# Changing an antibody Fv against 1,4-dihydroxy-6-naphthoate synthase

The target is 1,4-dihydroxy-6-naphthoate synthase from Eubacteriales, possibly one domain of it.

Target sequence: MYDDLYCKVFVDTDMDYEKLFALLINCIDGKKEAVNYIITEWCDISVQKNKEYNVEQYLLDSTDFLYWKYYLDIEPHNIEESQYIKNIANLLSCLKGCCKGVIIACDFEDEVNGMM

Starting Fv, with heavy (HC) and light (LC) chains each numbered sequentially: VH: EVQLVESGPALVKPTQTLTLTCSFSGFSLRTSLVDVSWIRQPPGKALEWLALIEAFSPKNYITYSSSLKTRLTISKDTSKSQVVLTMTNMDPVDTATYYCARIRYDHLFYSVSYRLWGRGTLVTVSS VL: QPVLTQPPSASGTPGQRVTISCSGSSSNIGSYYVSWYQQVPGTAPKLLIYGNSRRASGVPDRFSGSKSATSASLAISGLQSEDEADYYCAAPDSSNPRSAVFGGGTKLTVL

Every structure and outcome here comes from computational prediction, not from an assay.

## Step 1: HC R104V

HC R104V is predicted to be very harmful. In the starting design, this CDR-H3 arginine forms a salt bridge with target D4 and rests against target Y6. Valine has neither its charge nor its reach, which may be why the variant cannot be placed reliably.

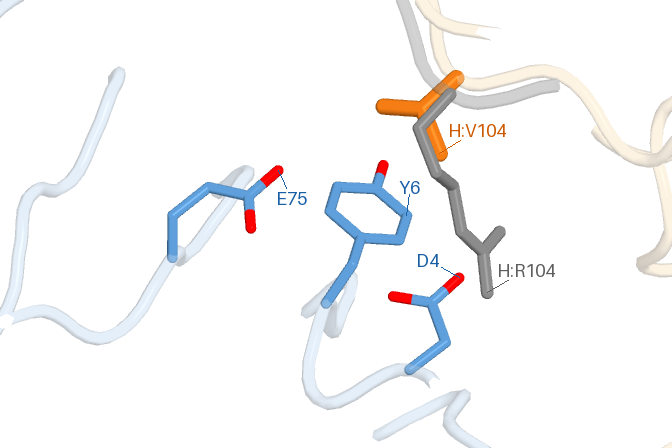
HC R104V near target D4, Y6 and E75, with the old side chain gray, the new one orange and target residues blue. The close-ups each come from a single predicted structure, whose polar contacts are dashed; the text follows the consensus of the predictions, so the two can differ.

## Step 2: HC S57R/Y61L

HC S57R/Y61L brings a large predicted loss. In CDR-H2, HC S57 grazes target E52 and HC Y61 hydrogen-bonds to it. Leucine cannot make that bond and arginine adds bulk, but with the binding mode uncertain, neither can be singled out.

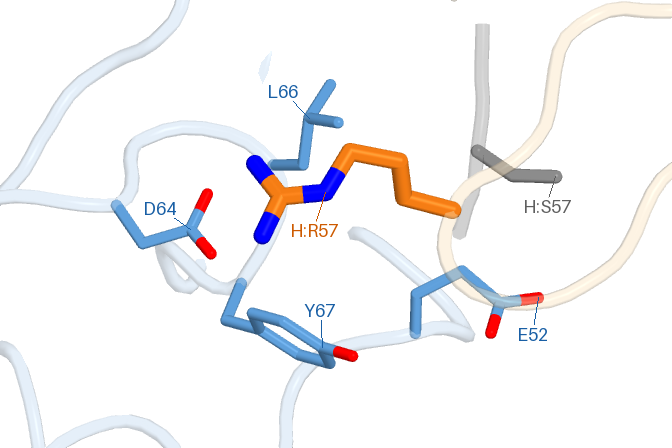
HC S57R overlaid on the earlier pose, with target E52, D64, L66 and Y67.

## Step 3: HC F27Y/R30F

HC F27Y/R30F is predicted to be harmless, though not helpful. In CDR-H1, HC 27 makes no lasting contact either way, while HC 30 moves from target F65 to A105 and C106. HC S28 loses its hydrogen bond to target E109, and HC R104 trades target D4 for E75. These shifts seem to cancel, and the start remains the running best.

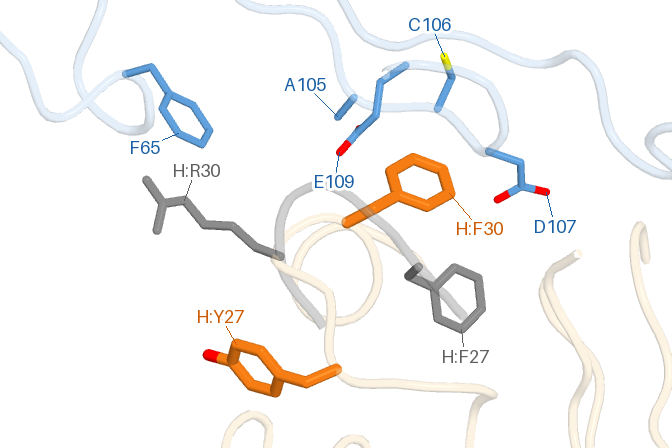
HC F27Y/R30F with target F65, A105, C106, D107 and E109.

## Step 4: HC R102G

HC R102G is predicted to destabilize the complex severely. This CDR-H3 arginine bridges target D4 and D107. Glycine removes both salt bridges and may loosen the loop, and no dependable pose emerges.

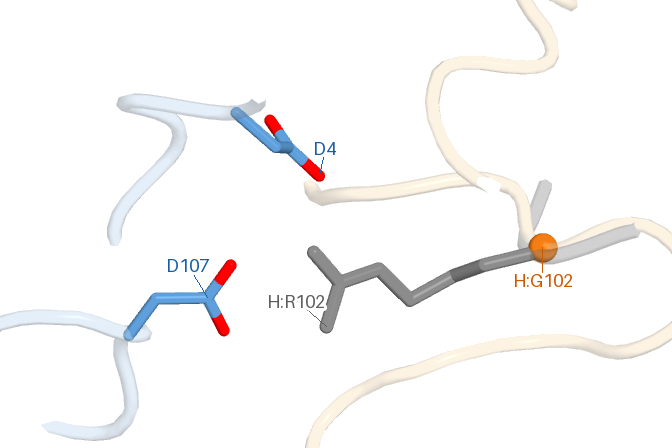
HC R102G overlaid on the earlier pose, with target D4 and D107.

## Step 5: LC R54H

With LC R54H, the modelled interface deteriorates sharply. The CDR-L2 arginine pairs with D44 on a target strand. Histidine, shorter and mostly neutral, probably cannot sustain that salt bridge, though its own placement is uncertain.

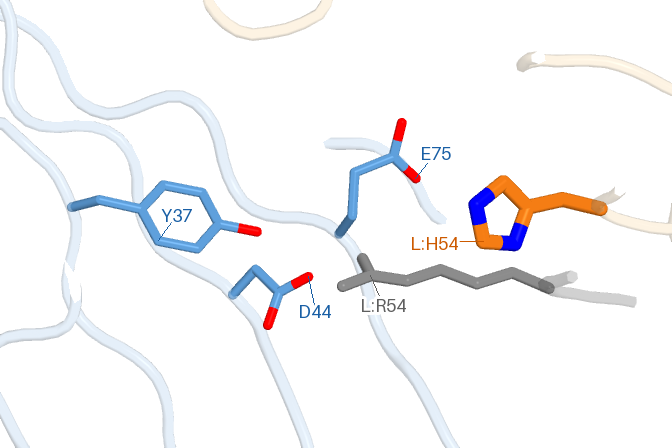
LC R54H with target Y37, D44 and E75.

## Step 6: HC R115F

HC R115F is predicted to impair binding greatly. This CDR-H3 arginine lies against target D4 and forms salt bridges with D4 and E75. The variant has no trustworthy pose, plausibly because an uncharged ring leaves those carboxylates uncompensated.

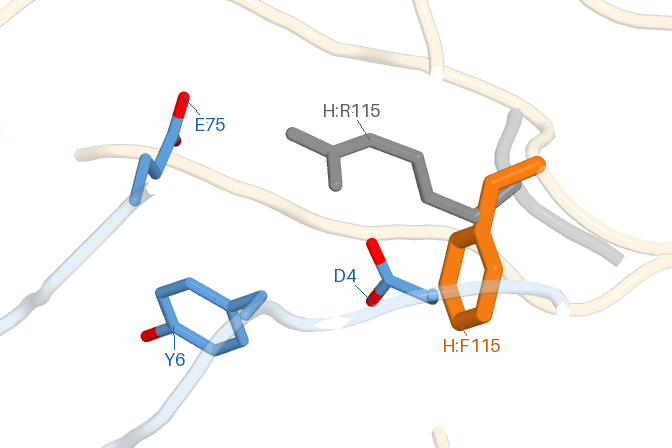
HC R115F with target D4, Y6 and E75.

## Step 7: HC L33R

A large predicted loss follows HC L33R. The CDR-H1 leucine sits against target F65, while the arginine variant's position is unresolved. A long cation may be ill suited to this nonpolar patch near target K8.

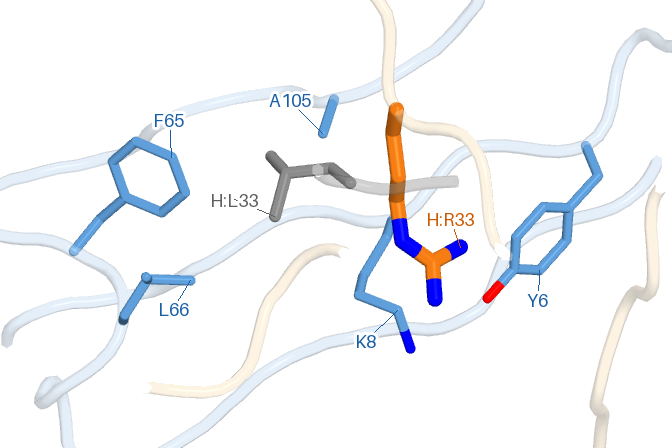
HC L33R with target Y6, K8, F65, L66 and A105.

## Step 8: HC R102H and LC Y50V

Together, HC R102H and LC Y50V are predicted to be very harmful. Histidine replaces the arginine that bridges target D4 and D107, and valine replaces a framework tyrosine that only brushes target E75. No reliable pose results. Step 4 makes the lost arginine the likelier cause, but the changes are not separated.

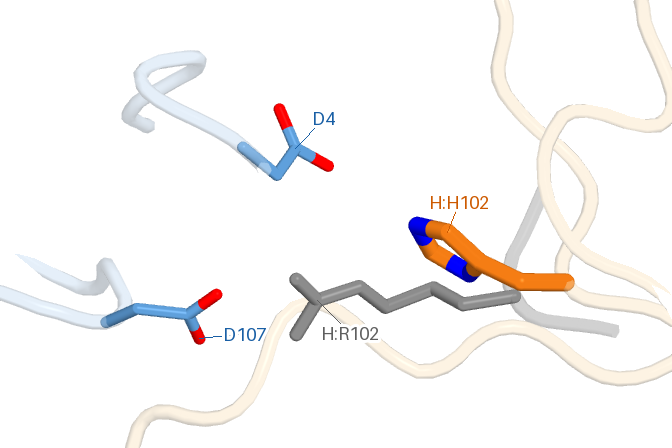
HC R102H with target D4 and D107.

## Step 9: HC R104I

HC R104I is predicted to destabilize the complex strongly. Isoleucine offers more nonpolar surface than valine for target Y6, yet still cannot pair with target D4, and the pose is again uncertain. Both results suggest that packing cannot replace the long, charged side chain.

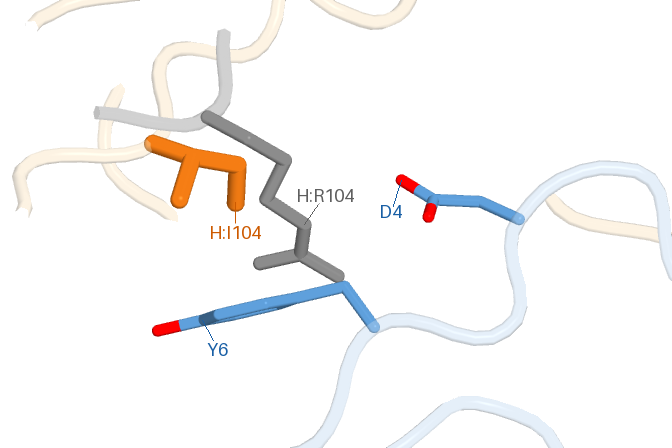
HC R104I with target D4 and Y6.

## Step 10: HC R30H/L33M

The modelled interface deteriorates with HC R30H/L33M. Both original residues lie against target F65, so that patch is disturbed twice. The new contacts cannot be read reliably, leaving the cause open.

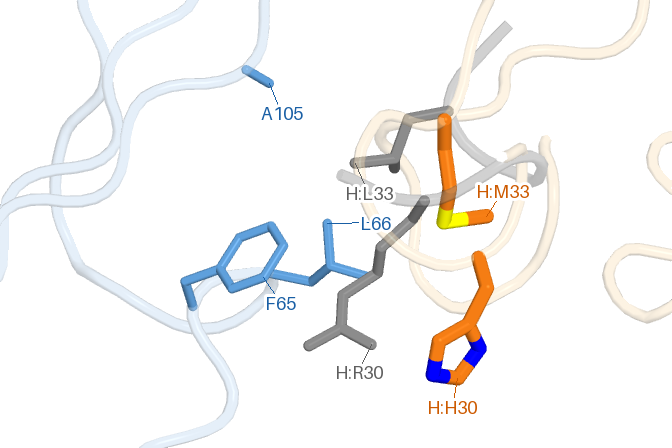
HC R30H/L33M with target F65, L66 and A105.

## Step 11: HC S57R/L108G

HC S57R/L108G is a predicted loss. Glycine removes the CDR-H3 side chain that meets target Y37, and arginine again replaces the serine beside target E52. The pose is doubtful, and HC S57R, never tried alone, cannot be assigned the blame.

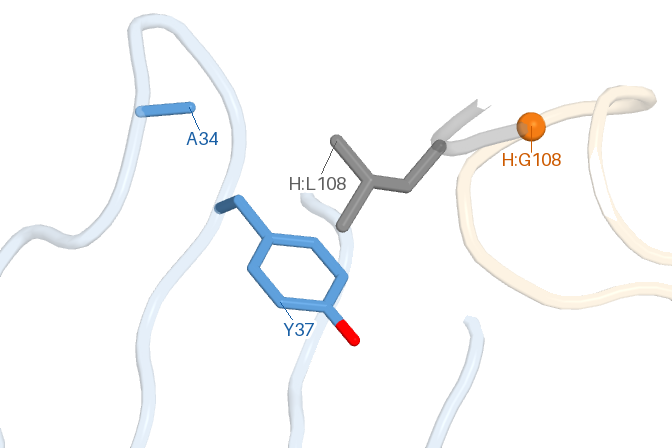
HC L108G overlaid on the earlier pose, with target A34 and Y37.

## Step 12: HC R104S/R115Q

HC R104S/R115Q is predicted to impair binding severely. The two arginines supply salt bridges to target D4 and E75, and the variant lacks a convincing pose. Serine and glutamine can hydrogen-bond, but polarity without charge appears insufficient for this pair.

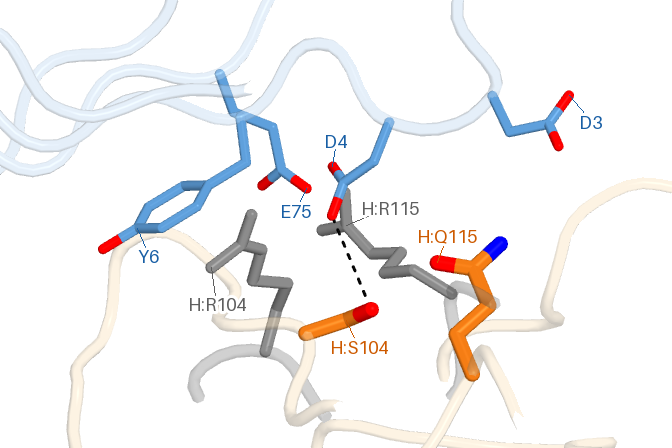
HC R104S/R115Q with target D3, D4, Y6 and E75.

## Step 13: HC F56W

HC F56W is predicted to improve binding. The CDR-H2 phenylalanine contacts target K8, F10 and A105. Tryptophan keeps K8 and F10 and reaches Y71 in place of A105, while HC L33 picks up target L66. The larger ring probably covers these strand residues more fully. This variant becomes the running best.

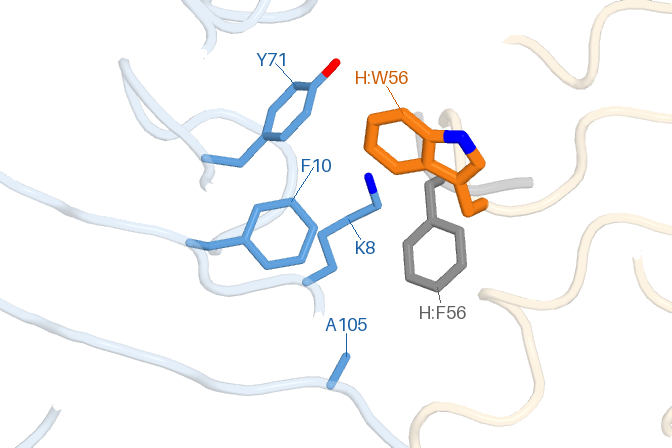
HC F56W with target K8, F10, Y71 and A105.

## Step 14: HC P58S

HC P58S leaves predicted binding about the same. The CDR-H2 proline nestles against target E52, L66 and Y67, whereas serine hydrogen-bonds to E52 through both backbone and side chain. The new bonds seem to offset the lost packing, and the change is not kept.

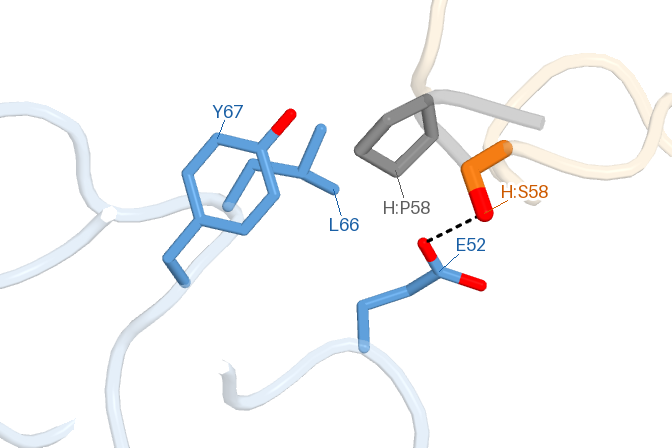
HC P58S with target E52, L66 and Y67.

## Step 15: HC W56F and LC S94K

Combining HC W56F with LC S94K is predicted to be harmful. Either ring touches target K8, F10 and Y71, and LC 94 in CDR-L3 makes no persistent contact, so the contacts do not explain the loss. Undoing step 13 is a plausible cause, but the lysine may contribute.

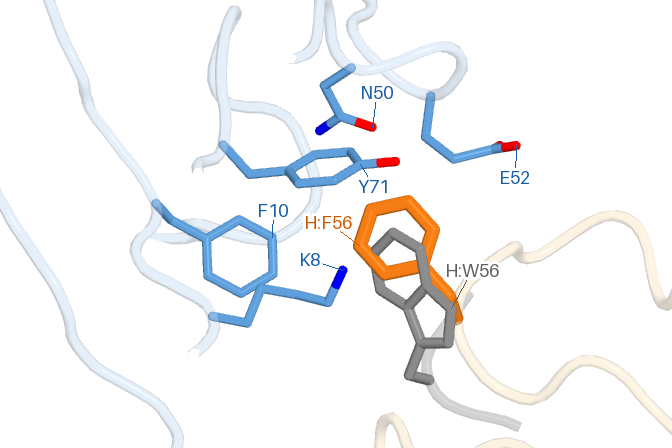
HC W56F with target K8, F10, N50, E52 and Y71.

## Step 16: HC L33G

HC L33G is predicted to be harmless. Leucine's contacts with target F65 and L66 give way to a glancing one with K8, and HC W56 leaves target Y71. Meanwhile HC R104 exchanges target D4 for D73 and E75, perhaps compensating. Set beside step 7, this suggests that HC 33 tolerates losing its side chain better than gaining a long, charged one. The running best keeps leucine.

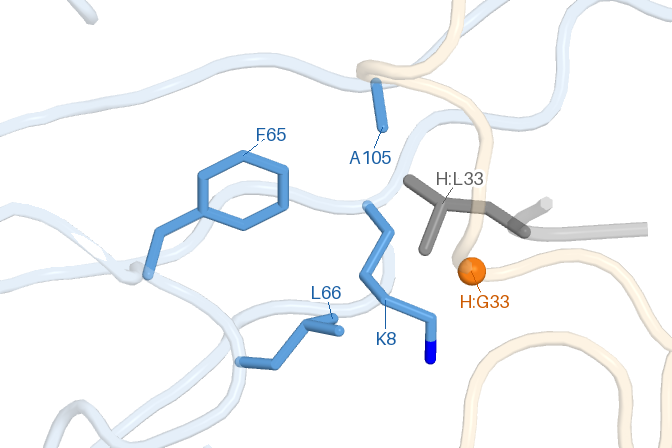
HC L33G with target K8, F65, L66 and A105.

## Step 17: HC H107P and LC S57N

With HC H107P and LC S57N, the modelled interface improves. In CDR-H3, histidine touches target Q48 and hydrogen-bonds to target Y71, while proline makes no lasting contact but may stiffen the loop. In CDR-L2, asparagine keeps serine's hydrogen bond to the target Y2 backbone and its contact with L5, gives up D3 and adds a hydrogen bond to E81. HC R104 also shifts from target D4 toward D73 and E75. Neither change can be credited alone, and both are carried forward.

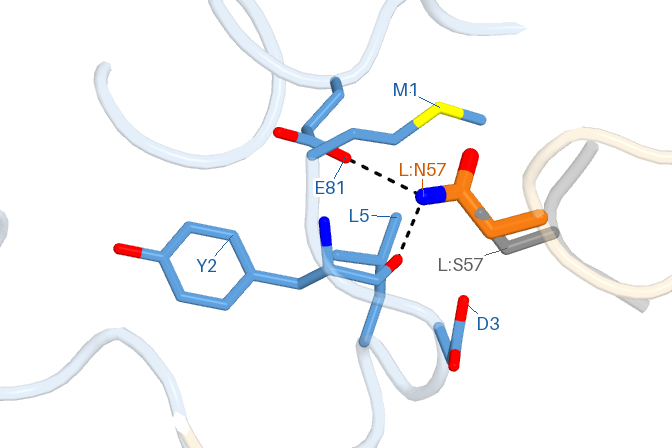
LC S57N with target M1, Y2, D3, L5 and E81.

## The resulting design

The best design overall carries HC F56W/H107P and LC S57N. It is predicted to bind far better than the start, with moderate confidence in the modelled interface.

Final sequence: VH: EVQLVESGPALVKPTQTLTLTCSFSGFSLRTSLVDVSWIRQPPGKALEWLALIEAWSPKNYITYSSSLKTRLTISKDTSKSQVVLTMTNMDPVDTATYYCARIRYDPLFYSVSYRLWGRGTLVTVSS VL: QPVLTQPPSASGTPGQRVTISCSGSSSNIGSYYVSWYQQVPGTAPKLLIYGNSRRANGVPDRFSGSKSATSASLAISGLQSEDEADYYCAAPDSSNPRSAVFGGGTKLTVL

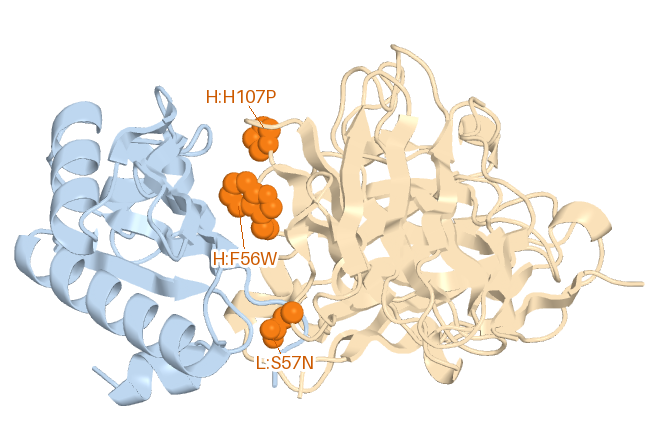
The whole final complex, with the target pale blue, the binder pale orange and side chains that differ from the start as orange spheres.

## What the predictions favor

Above all, the predictions favor arginines facing the target's carboxylates: HC R102 at D4 and D107, HC R115 at D4 and E75, HC R104 at D73 and E75 beside Y6, and LC R54 at D44. Every variant replacing one of them is a large predicted loss, although HC R104 can switch acidic partners without apparent cost.

They also favor a large aromatic at HC 56, with tryptophan over phenylalanine, against target K8, F10 and Y71. Asparagine at LC 57, bonding to target Y2 and E81, and proline at HC 107 are supported only as a pair. HC 58 accepts proline or serine, and HC 33 leucine or glycine.

The changes to avoid are neutral replacements for the four arginines and an arginine at HC 33 near target K8 and F65. On weaker evidence from paired changes, HC S57, Y61 and L108 are also best left in place.